Nanobody substitutions against a DUF2007 domain-containing protein from Lentimicrobium

Target sequence: MKSNSENVPVRIYSGSPWHAALLKSILEDAGIPAFLKDEYIATIAPWNAAPGGYNTTDVMVAGQDFEAGRAIAETFEQNLRNDG

Starting nanobody, numbered sequentially along the chain: QVKLQESGGGLVQPGGSLRLSCASSVPISSLVGMGWYRQAPGKQRELVAGILRNGRTEYADSVKGRFTISRDDAKNTVFLQMNSLTTEDTAVYYCNAHLLVSLHLYSYWGQGTQVTVSS

All structures and outcomes here are computed, and none comes from a binding measurement.

1. Problem: The binder's CDR3 residue Leu103 packs against target Ala30 and Ile72. What does Leu103→Tyr do? Solution: The design is predicted to bind more weakly than the starting nanobody, which remains the template (the best design so far). Tyrosine only grazes Ala30, and binder Ser107 and Trp109 lose their hydrogen bonds to target Asp83, though new contacts form elsewhere. The ring probably fits this nonpolar patch less well.

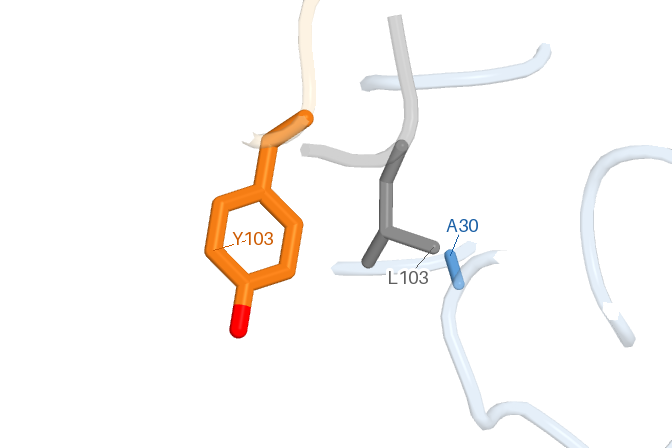
Leu103→Tyr beside target Ala30, with the old side chain (gray) laid onto the new pose, the new one orange and the target blue. Throughout, dashed lines are the polar contacts of just the one model drawn; the discussion ignores those that don't recur across predictions.

2. Problem: Binder Gly33 lies near target Trp18 and Leu22, Arg53 forms a salt bridge with target Asp29, and Ser107 hydrogen-bonds to target Asp83. How does Gly33→Tyr/Arg53→Ser/Ser107→Asp fare? Solution: Predicted binding is much weaker, and no reliable pose emerges. Crowding, the missing salt bridge and repulsion between aspartates could each contribute.

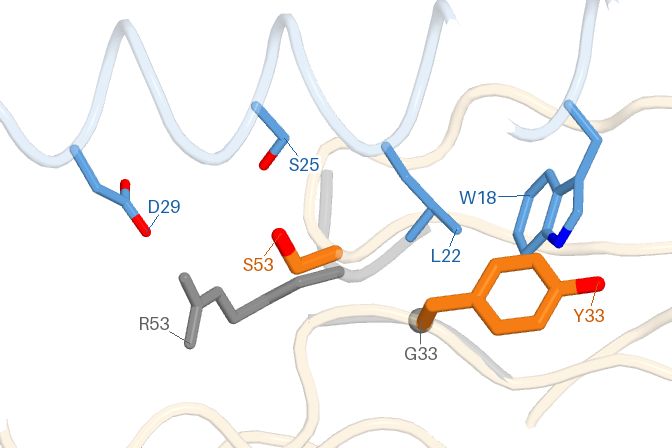
Gly33→Tyr/Arg53→Ser on the template's pose, with target Trp18, Leu22 and Asp29.

3. Problem: In CDR2, Ile51 grazes target Trp18, while Glu58 rests on target Pro17 and Trp18. Leu103 contacts target Ala30 and Ile72. What follows from Ile51→Arg/Glu58→Leu/Leu103→Phe? Solution: This design is predicted to bind much more weakly. Its placement is uncertain, so contacts cannot explain the loss, though a ring at 103 recalls design 1.

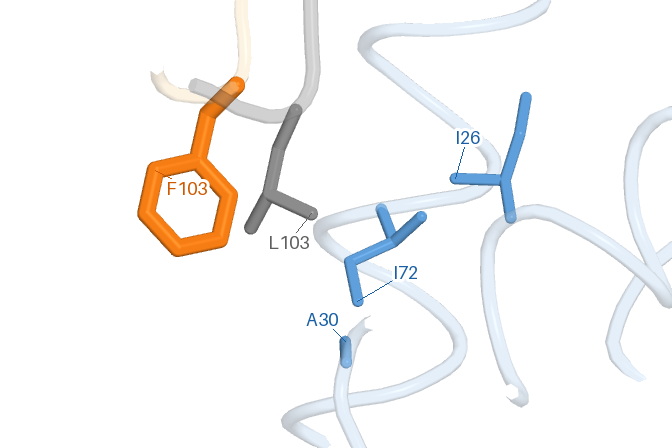
Leu103→Phe on the template's pose, with target Ile26, Ala30 and Ile72.

4. Problem: Binder Leu52 sits against target Trp18, Ala21 and Leu22, and Gly33 is close to the same patch. What about Gly33→Leu/Leu52→Tyr? Solution: Much weaker binding is predicted, without a dependable pose. Two larger side chains may overfill the space.

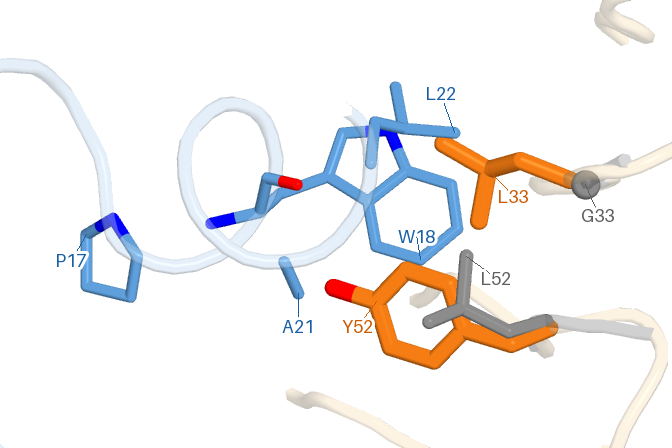
Gly33→Leu/Leu52→Tyr on the template's pose, with target Trp18, Ala21 and Leu22.

5. Problem: Binder Met34 scarcely reaches target Trp18, while Leu52 and Leu103 cover the target's nonpolar patches around Ala21 and Ile72. What does Met34→Tyr/Leu52→Arg/Leu103→Trp do? Solution: The nanobody is predicted to bind much more weakly and cannot be placed with confidence. Charge at 52 and bulk at 103 are plausible causes, but neither is isolated.

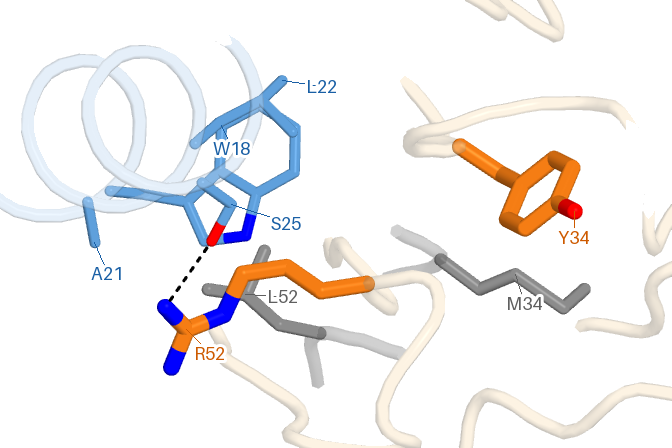
Leu52→Arg/Met34→Tyr near target Trp18, Ala21 and Leu22.

6. Problem: Binder Ile51 brushes target Trp18, and Glu58 packs against target Pro17 and Trp18. How does Ile51→Tyr/Glu58→Met compare? Solution: It is predicted to bind more weakly. Both positions keep their contacts, but the pose shifts and both hydrogen bonds to target Asp83 disappear. Position 51 typically faces a nanobody's core, where a ring might disturb CDR2.

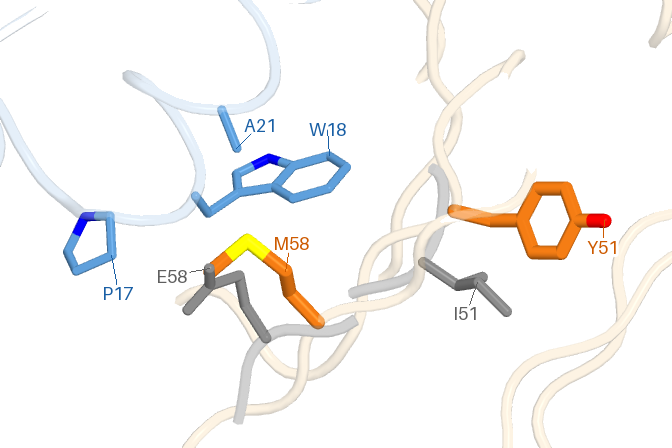
Glu58→Met/Ile51→Tyr near target Pro17 and Trp18.

7. Problem: Binder Arg53 pairs with the negative charge of target Asp29. What happens with Arg53→His alone? Solution: The design is predicted to bind much more weakly. Histidine hydrogen-bonds to target Ser25 and Asp29, but the salt bridge and both bonds to target Asp83 are gone. A short, mostly neutral side chain apparently cannot replace arginine's reach and charge.

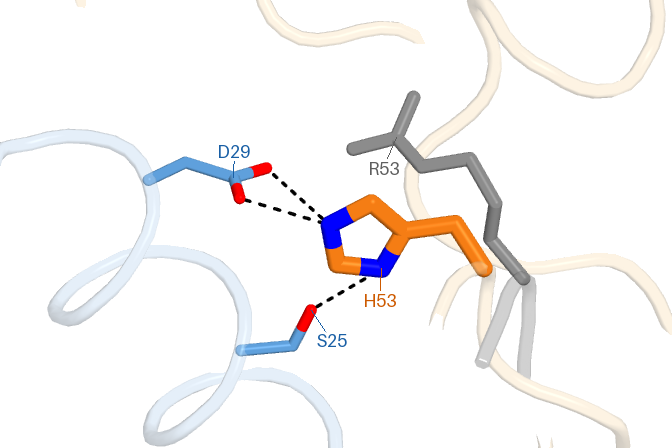
Arg53→His beside target Ser25 and Asp29.

8. Problem: Binder Arg53 holds target Asp29, while Asn96 in CDR3 hardly meets target Asp83. What does Arg53→Tyr/Asn96→Lys give? Solution: Weaker binding is predicted. Tyr53 packs against target Ser25, and Lys96 forms a salt bridge with Asp83. The new charge pair seems not to repay the loss of the old one.

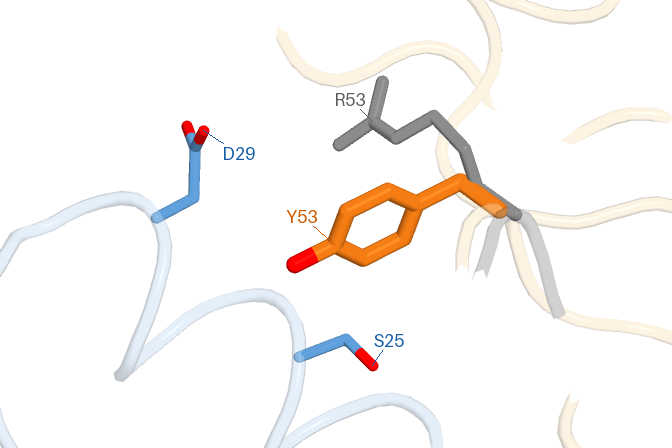
Arg53→Tyr beside target Ser25 and Asp29.

9. Problem: Binder Asn96 lies at the edge of target Asp83. What is the effect of Asn96→Arg? Solution: Predicted binding is essentially unchanged, and the template stays. Arginine finds no lasting partner, while binder Leu103 leaves target Ile72 and Trp109 loses its bond to Asp83. A nearby opposite charge does not guarantee a salt bridge.

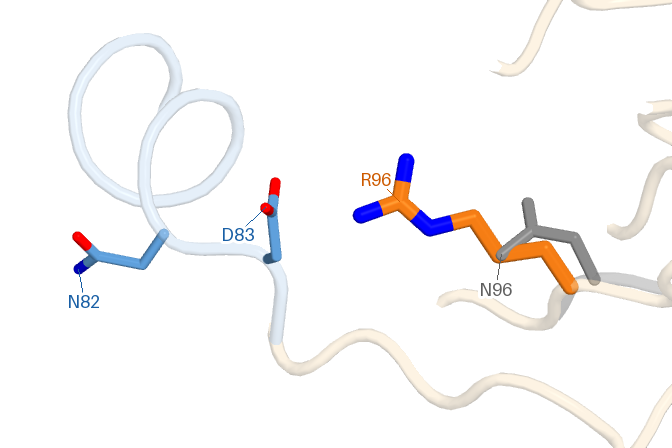
Asn96→Arg near target Asn82 and Asp83.

10. Problem: Binder Leu52 touches target Trp18, Ala21 and Leu22; Glu58 touches target Pro17 and Trp18; Leu100 touches target Ile26 and Asp29. How does Leu52→Thr/Glu58→Phe/Leu100→Met fare? Solution: It is predicted to bind more weakly. Phe58 keeps its partners, but Thr52 misses Leu22, Met100 misses Asp29, and binder Ser107 loses its hydrogen bond. These losses probably outweigh new contacts from binder Val32.

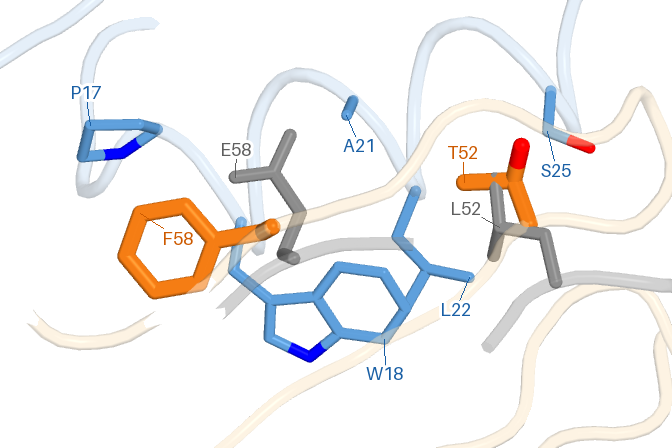
Leu52→Thr/Glu58→Phe near target Pro17, Trp18, Ala21 and Leu22.

11. Problem: Binder Gly50 in CDR2 lies just off target Trp18, and Leu103 meets target Ala30 and Ile72. What follows from Gly50→Met/Leu103→Val? Solution: The prediction is much weaker binding, with no trustworthy pose. Methionine may crowd Trp18, or valine may fall short of its patch.

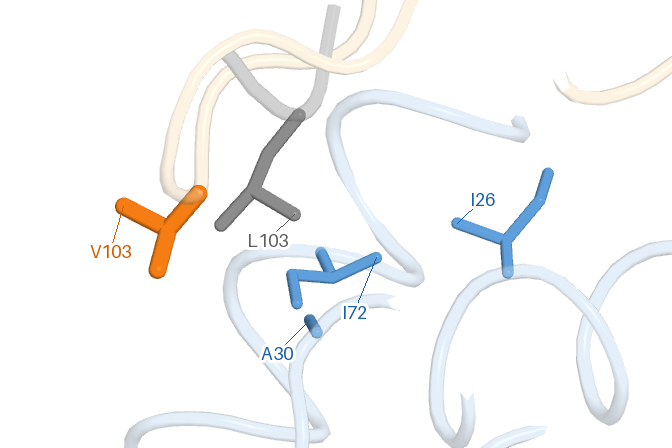
Leu103→Val near target Ile26, Ala30 and Ile72.

12. Problem: Binder Leu52 covers target Trp18, Ala21 and Leu22, Arg53 pairs with target Asp29, and Asn96 grazes target Asp83. What about Leu52→Phe/Arg53→Tyr/Asn96→His? Solution: The design is predicted to bind much more weakly, and its pose is unresolved. Losing arginine's charge is a likely contributor, as in design 7.

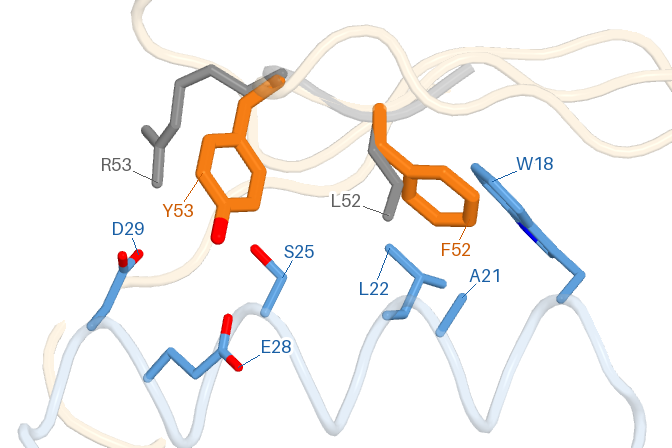
Leu52→Phe/Arg53→Tyr on the template's pose, with target Trp18, Leu22 and Asp29.

13. Problem: In CDR3, His104 packs against target Thr75. What does His104→Asn do? Solution: This design is predicted to bind more tightly and becomes the template. Asparagine only brushes target Thr75 and Asn79, so contacts do not explain the gain. Histidine may simply suit this site poorly.

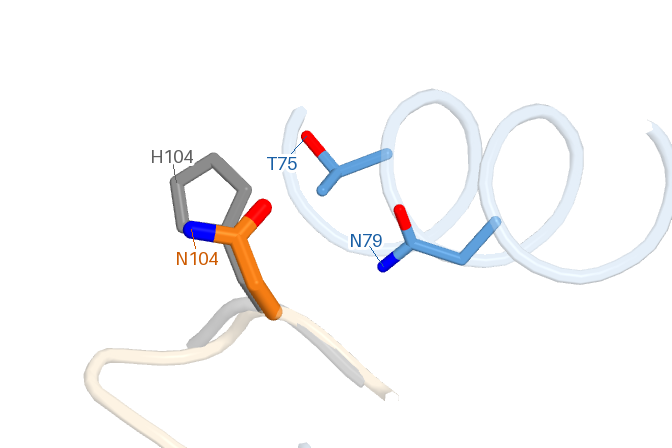
His104→Asn beside target Thr75 and Asn79.

14. Problem: Binder Leu103 now touches target Ile72, Leu105 touches target Phe76 and Asn79, and Ser107 hydrogen-bonds to target Asp83. How does Leu103→Phe/Leu105→Lys/Ser107→Ala compare? Solution: Much weaker binding is predicted, with no settled pose. Lysine would bring charge to a largely nonpolar surface and alanine lacks a hydroxyl, but no single cause is established.

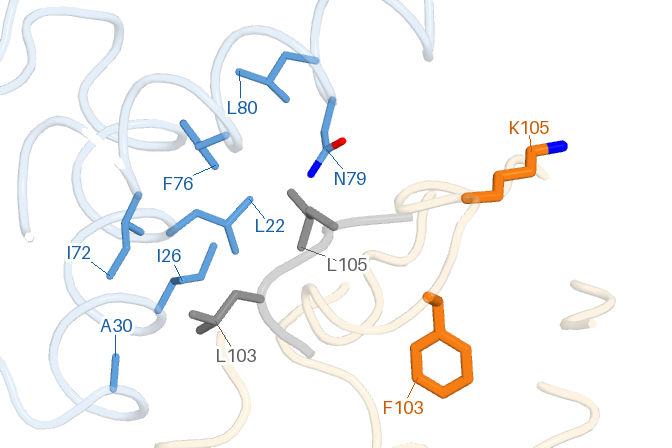
Leu103→Phe/Leu105→Lys on the template's pose, with target Ile72, Phe76 and Asn79.

15. Problem: Binder Leu105 rests on target Phe76 and Asn79, and Ser107 bonds to target Asp83. What does Leu105→Met/Ser107→Thr give? Solution: The nanobody is predicted to bind more tightly, and both substitutions enter the template. Met105 adds target Ile26 and Leu80 and a backbone hydrogen bond to Asn79, and binder Leu103 regains target Ala30. Thr107 packs against Asp83 without a hydrogen bond. Methionine's flexible reach plausibly helps it lie between the target's helices.

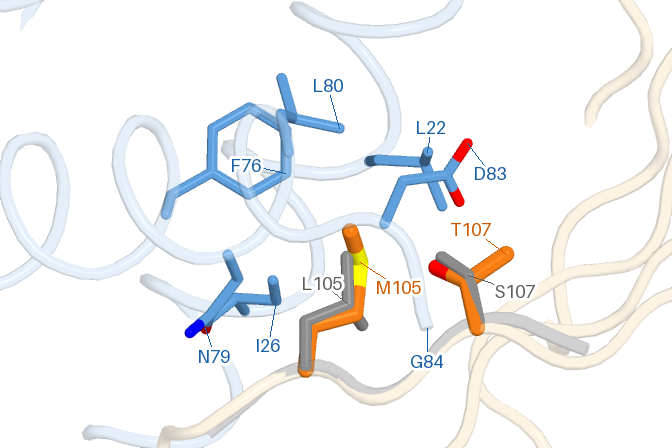
Leu105→Met/Ser107→Thr near target Ile26, Phe76, Asn79, Leu80 and Asp83.

16. Problem: Val32 in CDR1 skims target Leu22, Ser25 and Ile26; binder Arg56 touches target Ala21; Asn104 brushes target Thr75 and Asn79. What follows from Val32→Leu/Arg56→Lys/Asn104→Tyr? Solution: Tighter binding is predicted, and all three carry forward. Leu32 packs against the residues valine skimmed, Tyr104 packs against both its neighbors and hydrogen-bonds to Asn79, and Lys56 only grazes target Leu36. Fuller packing at 32 and 104 is a likely reason, though neither is tested alone.

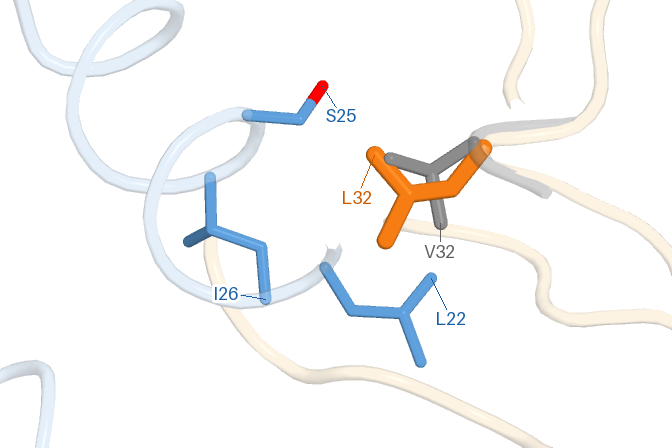
Val32→Leu beside target Leu22, Ser25 and Ile26.

17. Problem: Binder Gly50 sits near target Trp18, and Tyr104 engages target Thr75 and Asn79. What about Gly50→His/Tyr104→His? Solution: This design is predicted to bind much more weakly. His50 packs against and hydrogen-bonds to Trp18, but His104 keeps only Thr75, and binder Met105 leaves target Ile26. Design 13 also disfavors histidine at 104, although bulk at 50 may contribute.

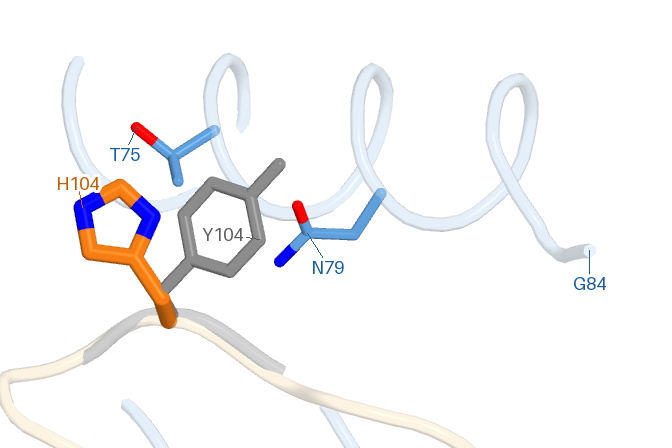
Tyr104→His near target Thr75 and Asn79.

18. Problem: Binder Ile51 grazes target Trp18, while Met105 spans target Ile26, Phe76, Asn79 and Leu80. What does Ile51→Phe/Met105→Leu do? Solution: Predicted binding becomes much weaker. Phe51 adds no contact, and Leu105 loses Ile26 and Leu80, though binder Lys56 gains target Ala21. Shorter reach at 105 and a ring at 51 may both matter.

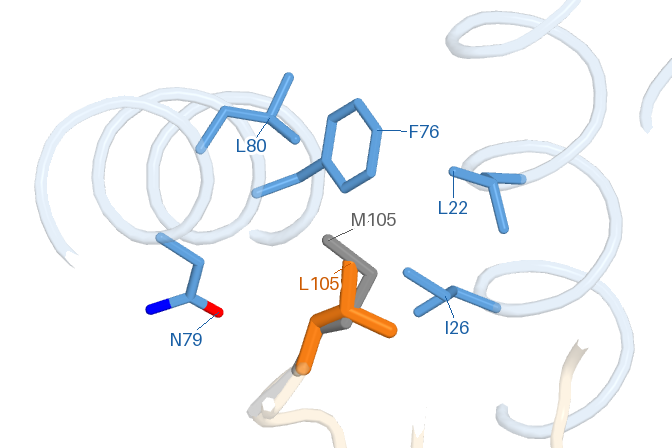
Met105→Leu near target Ile26, Phe76, Asn79 and Leu80.

19. Problem: Binder Glu58 lies against target Pro17 and Trp18. What is the effect of Glu58→Tyr? Solution: The design is predicted to bind about as tightly, so the template keeps glutamate. Tyrosine retains both contacts and adds target Ala21, suggesting that this position tolerates a ring without profiting from it.

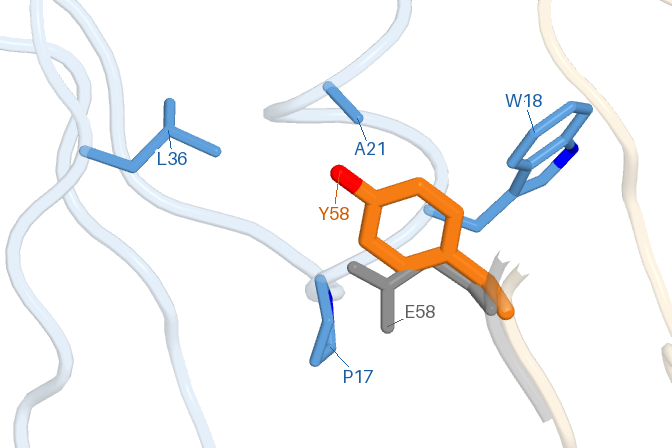
Glu58→Tyr beside target Pro17, Trp18 and Ala21.

Design 16 is the best overall. It carries Val32→Leu/Arg56→Lys/His104→Tyr/Leu105→Met/Ser107→Thr and is predicted to bind much more tightly than the starting nanobody, with a confidently modelled interface.

Final sequence: QVKLQESGGGLVQPGGSLRLSCASSVPISSLLGMGWYRQAPGKQRELVAGILRNGKTEYADSVKGRFTISRDDAKNTVFLQMNSLTTEDTAVYYCNAHLLVSLYMYTYWGQGTQVTVSS

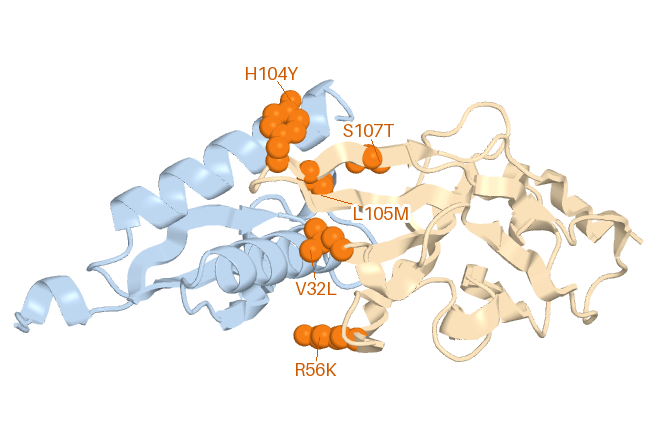
The final complex, with the target pale blue, the binder pale orange and side chains that differ from the start as orange spheres.

The predictions favor flexible, medium-sized nonpolar side chains along the target's helices: binder Leu52 on Trp18, Ala21 and Leu22; Leu32 on Leu22, Ser25 and Ile26; Leu100 on Ile26; Leu103 on Ala30 and Ile72; and Met105 on Ile26, Phe76 and Leu80. They also favor binder Arg53 opposite target Asp29, and Tyr104 packing and hydrogen-bonding at target Asn79. From the framework, Tyr37 and Leu47 meet target Trp18, and Trp109 bonds to target Asp83 beside binder Thr107.

They disfavor losing the charge at binder position 53, a ring at 103 and histidine at 104. Enlarging the glycines at 33 and 50, replacing Ile51 or Leu52, and placing charge at 105 also look best avoided, although these appear only alongside other substitutions.